The target is NsrR, an HTH-type transcriptional repressor from Bacteroidota, possibly shown here as a single domain: MLSKTCEYALRAMIYIAQQSRDGSMINIKEVAGKINSPELFIGKILQGLSKQGFLQSSKGRYGGFYISDDDARHSLADIITAIDGDKMFQGCGLGLAFCSETNPCPIHNTYKEARDQLQEIYGKTTLSQFRIENSMEKLQLRRE

The starting design is a minibinder of 63 residues: LSRKELRRIARRALRAYLRRNGGILDPQDEDFYDFVTSFAAETGEDLGDSYDLFLEIYKEMNQ

Here is the predicted structure of the unmutated complex.
């Protein structure tokens, strides 16, 4: 399953992708408020992702984050891998050190089927898909 | 670590942190971020889960 760090990162990146489609910078206070995250926590996560090439950041009083057209080609799976590694897509359903086709854990076949479906969902969903949304009110990135 | 053991260790660590910081937990304070990061590294826990855990414990302490 996704780590909490990764859950916050995905929601932040989706929001920034939608809000920055015209090249606008999105400040950290706005992002944190939209996803209900402490500002410093999500700010550190986004700086790390920026260093890895997933979004752009700018320093200063009017600084913030945005996702370029090239950045938007990243899938949600790419972001998950950057934060959590391959555990979700290649890990054992019972937490063994690795998944083995020749010496499978007791739930391997059923678990692999579900895991492959998750990889399909996150691998097909790119950040660019959120830039075509007409209204940001349609993105549920927090619960009240 | 069991969930109960982890929570006990976290409560003790948070009390020590609060003693150093005048009883104040500010989730946006870099000292708090560094504290949580160190805890997560020492326990092998996720950073986000650790943040949520400390905020829950702090809320309980103030009830």

The site joins two stretches of the target. One offers Ser3 in a loop and Lys4, Thr5 and Tyr8 in a helix. The other runs from Pro38 in a loop to the helical Glu39, Leu40, Phe41 and Lys44. Asp84, also helical, completes a surface that mixes hydrophobic side chains with both kinds of charge.

All structures and effects on binding described here come from a prediction model, and none from a laboratory measurement. Each step makes one or two swaps in the running best, which is initially the starting design, a binder the model cannot place on the target with confidence.

## Step 1: p.Gln28Pro and p.Tyr51Phe

With p.Gln28Pro in a binder loop and p.Tyr51Phe in helix 3, the design scores below the running best. Proline restricts the backbone and removes a side-chain amide, while phenylalanine keeps the ring but lacks the hydroxyl. Neither design has a reliable pose, and the effects of the two swaps cannot be separated.

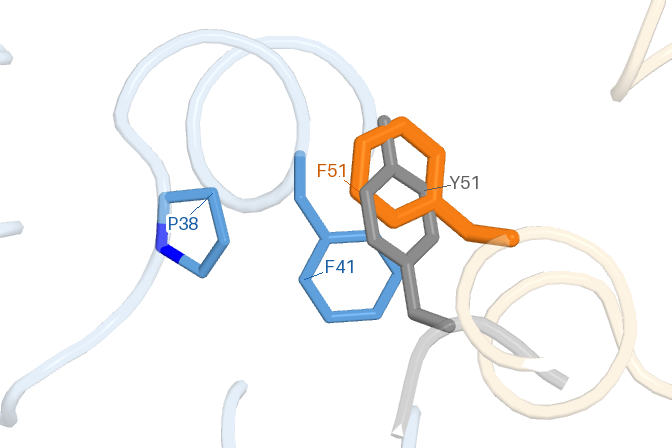
The p.Tyr51Phe swap with target Pro38 and Phe41, with the old side chain in gray, the new one in orange and target residues in blue. Each close-up shows one of several predicted models, with close polar atoms joined by dashes; the discussion ignores those that don't recur across predictions.

## Step 2: p.Asp46Lys

The swap p.Asp46Lys, in the loop before helix 3, is expected to hurt. It replaces a short hydrogen-bond acceptor with a long, positively charged donor. Placement is uncertain before and after, so no particular contact can be blamed.

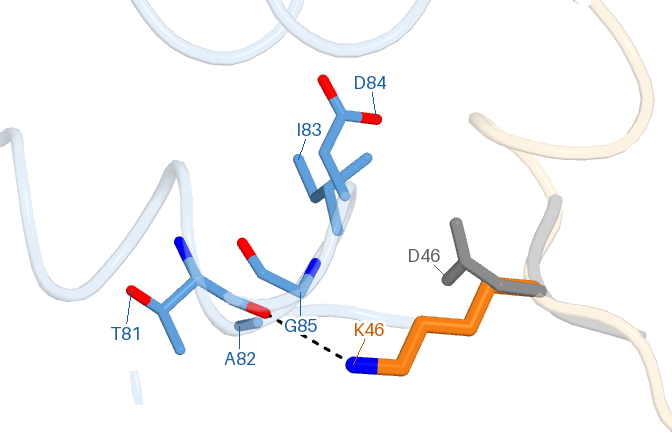
The p.Asp46Lys swap with target Thr81 through Gly85, the old binder being laid onto the new pose.

## Step 3: p.Gln28Met and p.Asp46Asn

Combining the loop swaps p.Gln28Met and p.Asp46Asn gives a design that is inferior by the score. Both roughly preserve size, but the first gives up a polar amide and the second a negative charge. The binder still finds no settled position, and either change could be responsible.

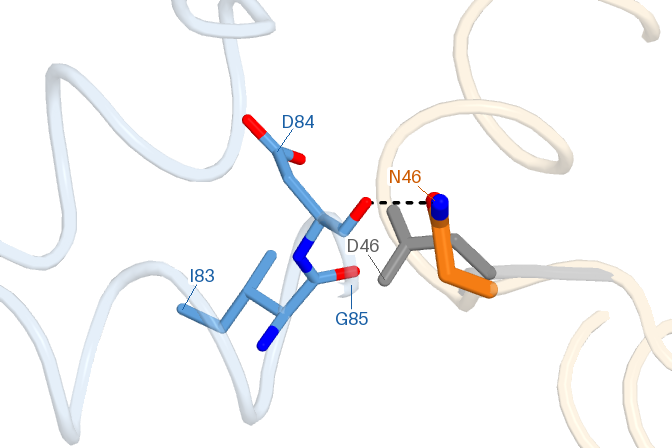
The p.Asp46Asn swap with target Ile83, Asp84 and Gly85, after overlaying the old binder on the new pose.

## Step 4: p.Asp49Ile

After p.Asp49Ile in helix 3, the modelled interaction gets weaker. An acid gives way to a branched hydrocarbon that cannot pair with a positive charge. That loss may matter, though there is no trustworthy pose in which to check it.

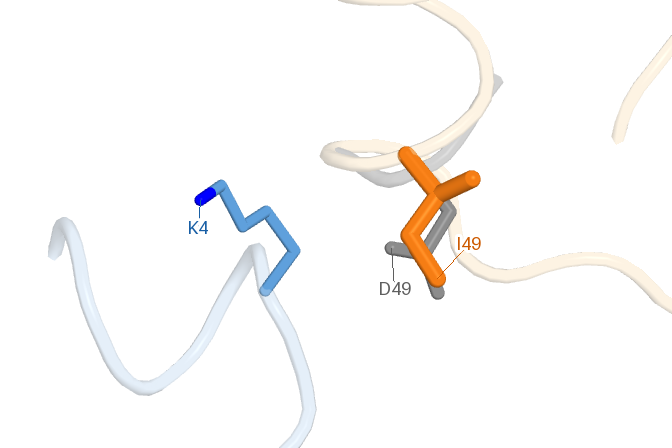
The p.Asp49Ile swap with target Lys4.

## Step 5: p.Gln28Lys

The loop swap p.Gln28Lys scores below the running best. Lysine is longer than glutamine and ends in a positive charge instead of a neutral amide. The docking remains doubtful, but this swap stands alone, so position 28 evidently influences the prediction.

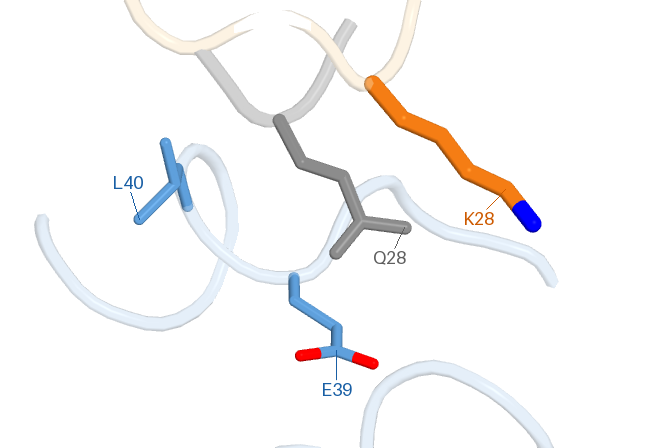
The p.Gln28Lys swap with target Glu39 and Leu40.

## Step 6: p.Tyr33Met and p.Asp49Gln

Together, p.Tyr33Met in helix 2 and p.Asp49Gln in helix 3 are expected to hurt. A broad aromatic ring becomes a flexible chain, and an acid becomes a longer, neutral amide. No dependable contacts are available to explain the decline.

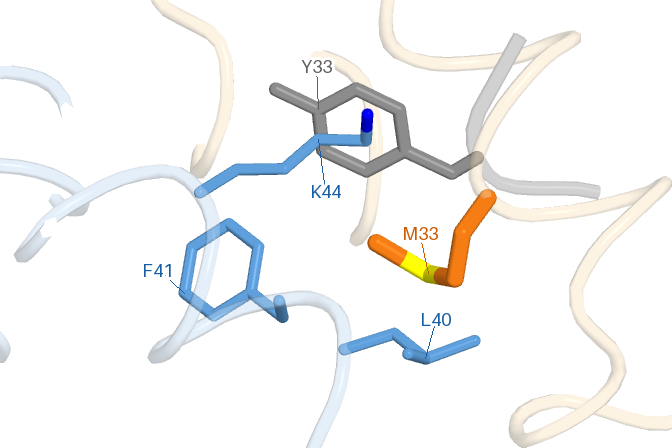
The p.Tyr33Met swap with target Leu40, Phe41 and Lys44.

## Step 7: p.Gly48Thr

With p.Gly48Thr near the start of helix 3, the design is inferior by the score. Threonine adds branched bulk right beside a backbone that previously carried no side chain. Crowding is a plausible cause, which the uncertain poses cannot confirm.

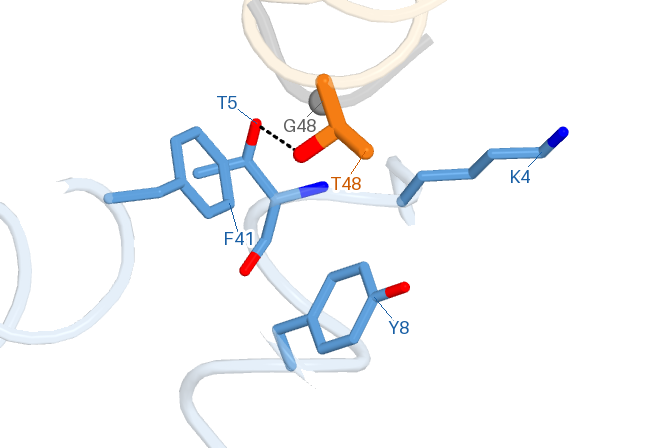
The p.Gly48Thr swap with target Lys4, Thr5, Tyr8 and Phe41.

## Step 8: p.Gly48Glu

The swap p.Gly48Glu weakens the modelled interaction, and again the binder cannot be placed reliably. Glutamate suits a helix better than threonine does, yet both fall behind glycine. This suggests that the position has little room for a side chain.

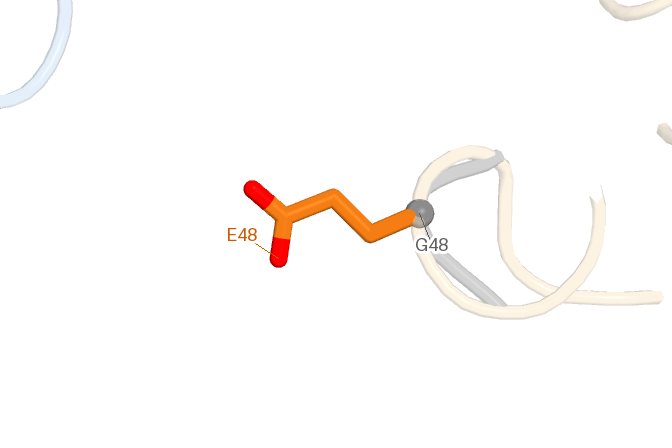
The p.Gly48Glu swap, with the old binder laid onto the new pose and no target residue near enough to draw.

## Step 9: p.Asp29Glu

Making p.Asp29Glu in the loop before helix 2 leaves the score about level. The charge is retained and the side chain grows by one carbon, without settling the pose. The starting design remains the running best.

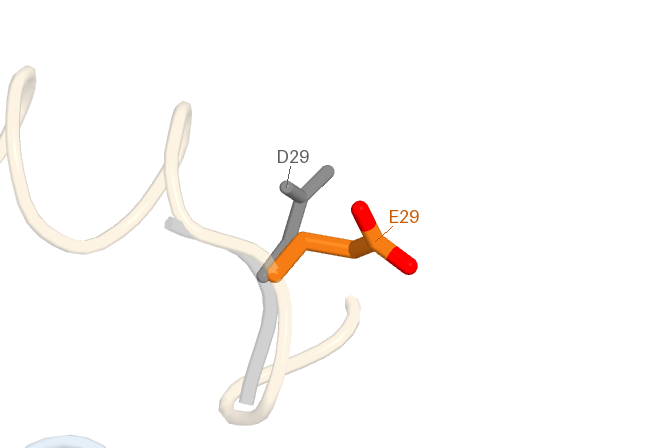
The p.Asp29Glu swap, with no target residue within drawing distance.

## Step 10: p.Leu47Ser

The helix 3 swap p.Leu47Ser scores below the running best. A small hydroxyl-bearing residue replaces a sizeable hydrophobic one. Lost packing, within the binder or against the target, could account for this, but neither pose is secure enough to say.

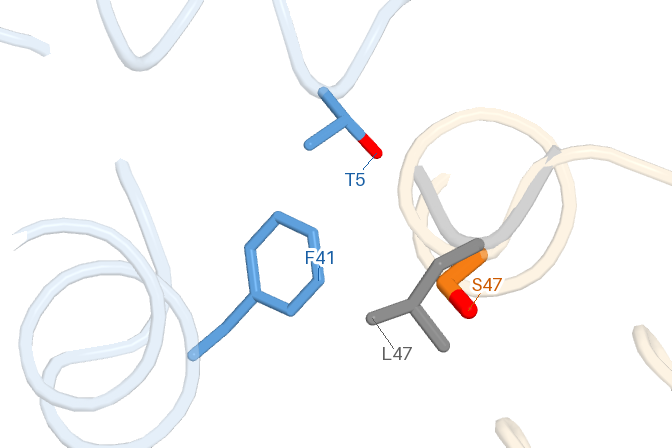
The p.Leu47Ser swap with target Thr5 and Phe41.

## Step 11: p.Asp52Glu

With p.Asp52Glu in helix 3, the design is superior by the score and becomes the running best. The model now places the binder confidently, with Glu52 resting against target Lys4 and hydrogen bonding to target Tyr8. Since the charge is unchanged, the likely gain is reach: an extra methylene can carry the carboxylate to the tyrosine and add surface beside the lysine. Glutamate's greater preference for helices may also contribute.

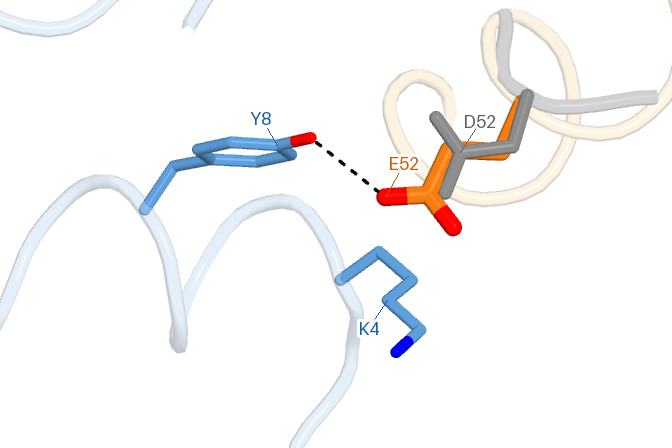
The p.Asp52Glu swap with target Lys4 and Tyr8.

## Step 12: p.Glu30Trp and p.Gly48Ala

The pairing of p.Glu30Trp in helix 2 with p.Gly48Ala in helix 3 scores far below the running best. Beforehand, binder Glu30 lies against target Leu40 and forms a salt bridge with Lys44, while the binder's Gly48 backbone hydrogen bonds to target Thr5. Afterwards the pose is no longer credible. Tryptophan cannot replace the charge pair, and even a methyl group might obstruct the close backbone approach, consistent with the other swaps at 48. Their shares of the loss are unknown.

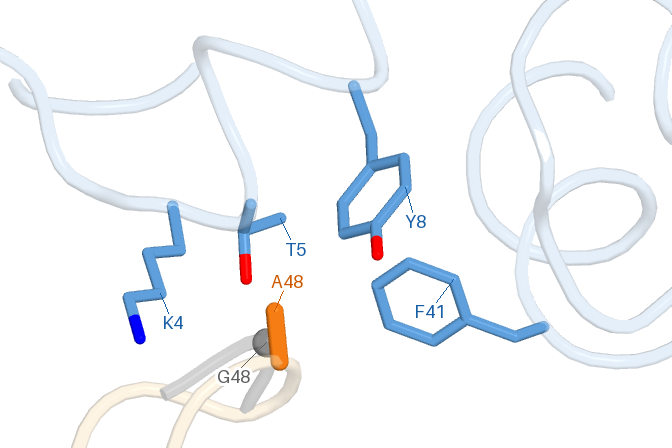
The p.Gly48Ala swap with target Lys4, Thr5, Tyr8 and Phe41.

## Step 13: p.Pro27Tyr

The loop swap p.Pro27Tyr is expected to make little difference, and it is not kept. Binder Pro27 packs against target Pro38, whereas tyrosine only grazes it. Binder Gln28 also loses its hydrogen bond to the target's Leu40 backbone, and binder Glu30 its salt bridge to target Lys44. These losses do not explain a level result, and they caution against treating either bond as indispensable.

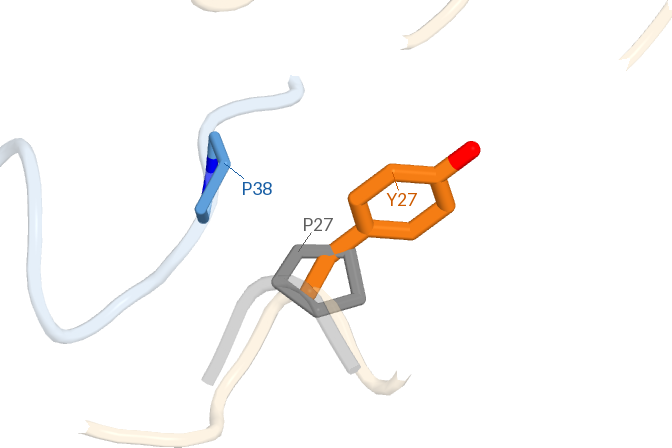
The p.Pro27Tyr swap with target Pro38.

## Step 14: p.Glu30Asp and p.Tyr33Gln

When p.Glu30Asp and p.Tyr33Gln enter helix 2 together, the modelled interaction gets weaker. Both original residues contact target Leu40 and Lys44, Glu30 through packing and a salt bridge, Tyr33 through packing alone. The new design has no dependable placement. Aspartate keeps the charge with less reach, and glutamine offers less nonpolar surface, so either may loosen the fit.

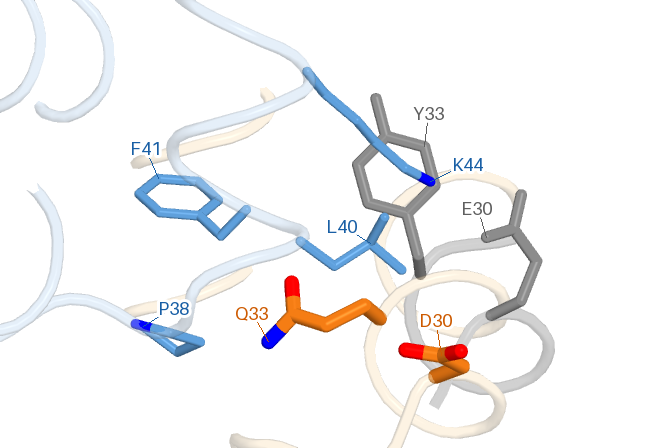
The p.Tyr33Gln and p.Glu30Asp swaps with target Pro38, Leu40, Phe41 and Lys44.

## Step 15: p.Tyr33Gln and p.Tyr51Val

A design carrying p.Tyr33Gln in helix 2 and p.Tyr51Val in helix 3 is far inferior by the score. In the running best, binder Tyr33 covers target Leu40 and Lys44, and binder Tyr51 covers target Pro38 and Phe41. With both rings gone, confidence in the pose disappears. Polar glutamine and short valine probably cover this hydrophobic patch poorly, although neither is tested alone.

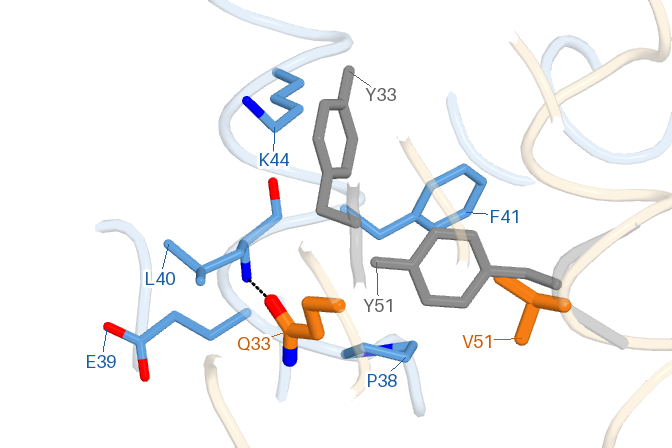
The p.Tyr33Gln and p.Tyr51Val swaps with target Pro38, Glu39, Leu40, Phe41 and Lys44.

## Step 16: p.Glu30Ile and p.Leu47Arg

The swaps p.Glu30Ile in helix 2 and p.Leu47Arg in helix 3 are together expected to hurt badly. Binder Glu30 had engaged target Leu40 and Lys44, and binder Leu47 had nestled against target Phe41, but the new complex cannot be modelled with confidence. One swap removes an acid beside a lysine, and the other brings charge into a hydrophobic contact. The latter fits the earlier decline with serine at 47, without proving which swap dominates.

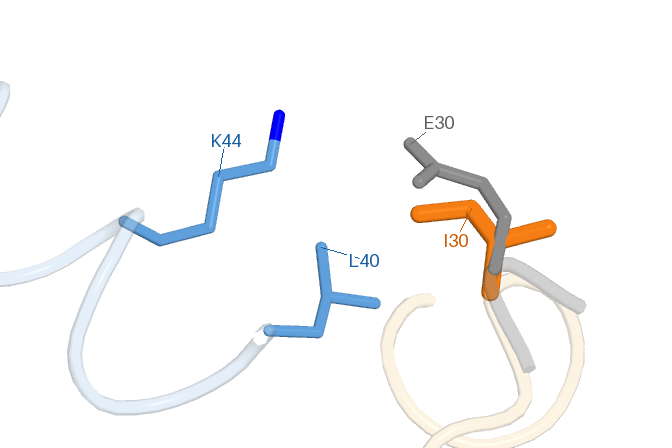
The p.Glu30Ile swap with target Leu40 and Lys44.

## Step 17: p.Asp49Glu and p.Tyr51Leu

With p.Asp49Glu and p.Tyr51Leu in helix 3, the design scores above the running best and replaces it. Binder residue 49 still leans on target Lys4, and residue 51 on target Pro38 and Phe41, while binder Gln28 stops touching target Pro38. The contacts therefore offer no clear explanation, and neither swap can claim the gain. Glutamate preserves the charge that isoleucine and glutamine lacked, and leucine shows that packing at 51 is possible without a ring.

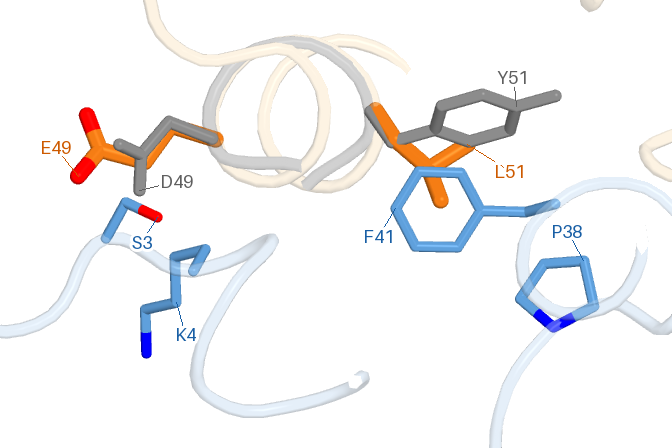
The p.Tyr51Leu and p.Asp49Glu swaps with target Ser3, Lys4, Pro38 and Phe41.

## Step 18: p.Gln28Asn

After the loop swap p.Gln28Asn, the modelled interaction gets much stronger, and this design becomes the running best. Binder Gln28 hydrogen bonds to the target backbone at Glu39 and Leu40 and also packs against Glu39. Asparagine keeps the bonds to both residues and gives up the packing. No added contact accounts for so large a gain, but the shorter amide may hold the same bonds with less flexibility to lose. Proline, methionine and lysine, all present in lower-scoring designs, lack that amide.

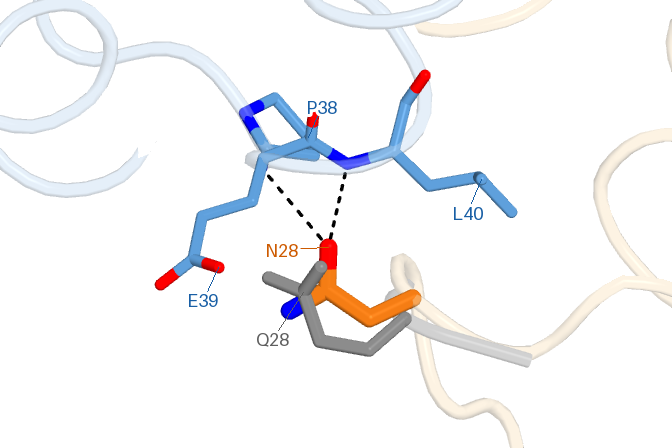
The p.Gln28Asn swap with target Pro38, Glu39 and Leu40.

## What the target wants

The best design overall carries p.Gln28Asn, p.Asp49Glu, p.Tyr51Leu and p.Asp52Glu, scores far above the start and has a confidently predicted interface: LSRKELRRIARRALRAYLRRNGGILDPNDEDFYDFVTSFAAETGEDLGESLELFLEIYKEMNQ

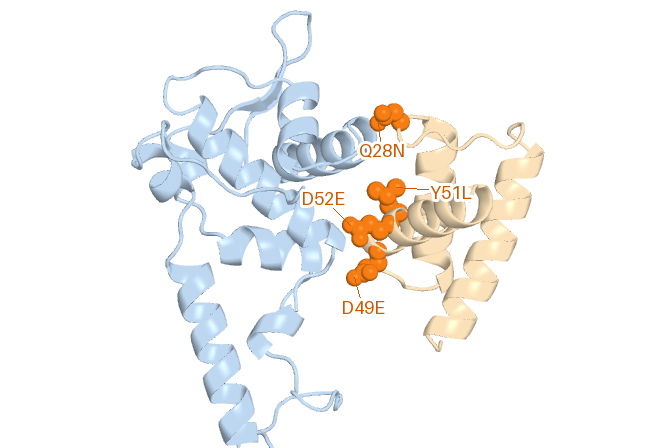
The whole final complex, with the target in pale blue, the binder in pale orange and side chains that differ from the start as orange spheres.

Along the target's first helix, the predictions favor acids with reach and a close backbone approach. Binder Glu52 packs against target Lys4 and Tyr8, forming a salt bridge with the former and a hydrogen bond with the latter, while binder Glu49 also rests on Lys4. Binder Gly48 offers its backbone to target Thr5. Binder Asp46 touches target Ser3 and hydrogen bonds to Thr5 and to the backbone of Lys4 and Thr5. It sits near the like charge of target Asp84, yet neither design that replaces it improves.

Around the second stretch, the predictions favor hydrophobic cover with well-placed polar groups. Binder Leu47 meets target Phe41, Leu51 meets Pro38 and Phe41, and Tyr33 spans Leu40, Phe41 and Lys44. Binder Asn28 supplies a short amide for the target backbone at Glu39 and Leu40, and binder Glu30 lies on target Leu40 and pairs with Lys44. Binder Pro27 touches target Pro38, though tyrosine there scores about as well.

The predictions argue against adding a side chain at binder position 48, removing the acids at 46 and 49, putting polar residues at 47 or abandoning the amide at 28. More tentatively, since the evidence comes from paired swaps, they disfavor replacing Glu30 or Tyr33 and shrinking position 51 to valine.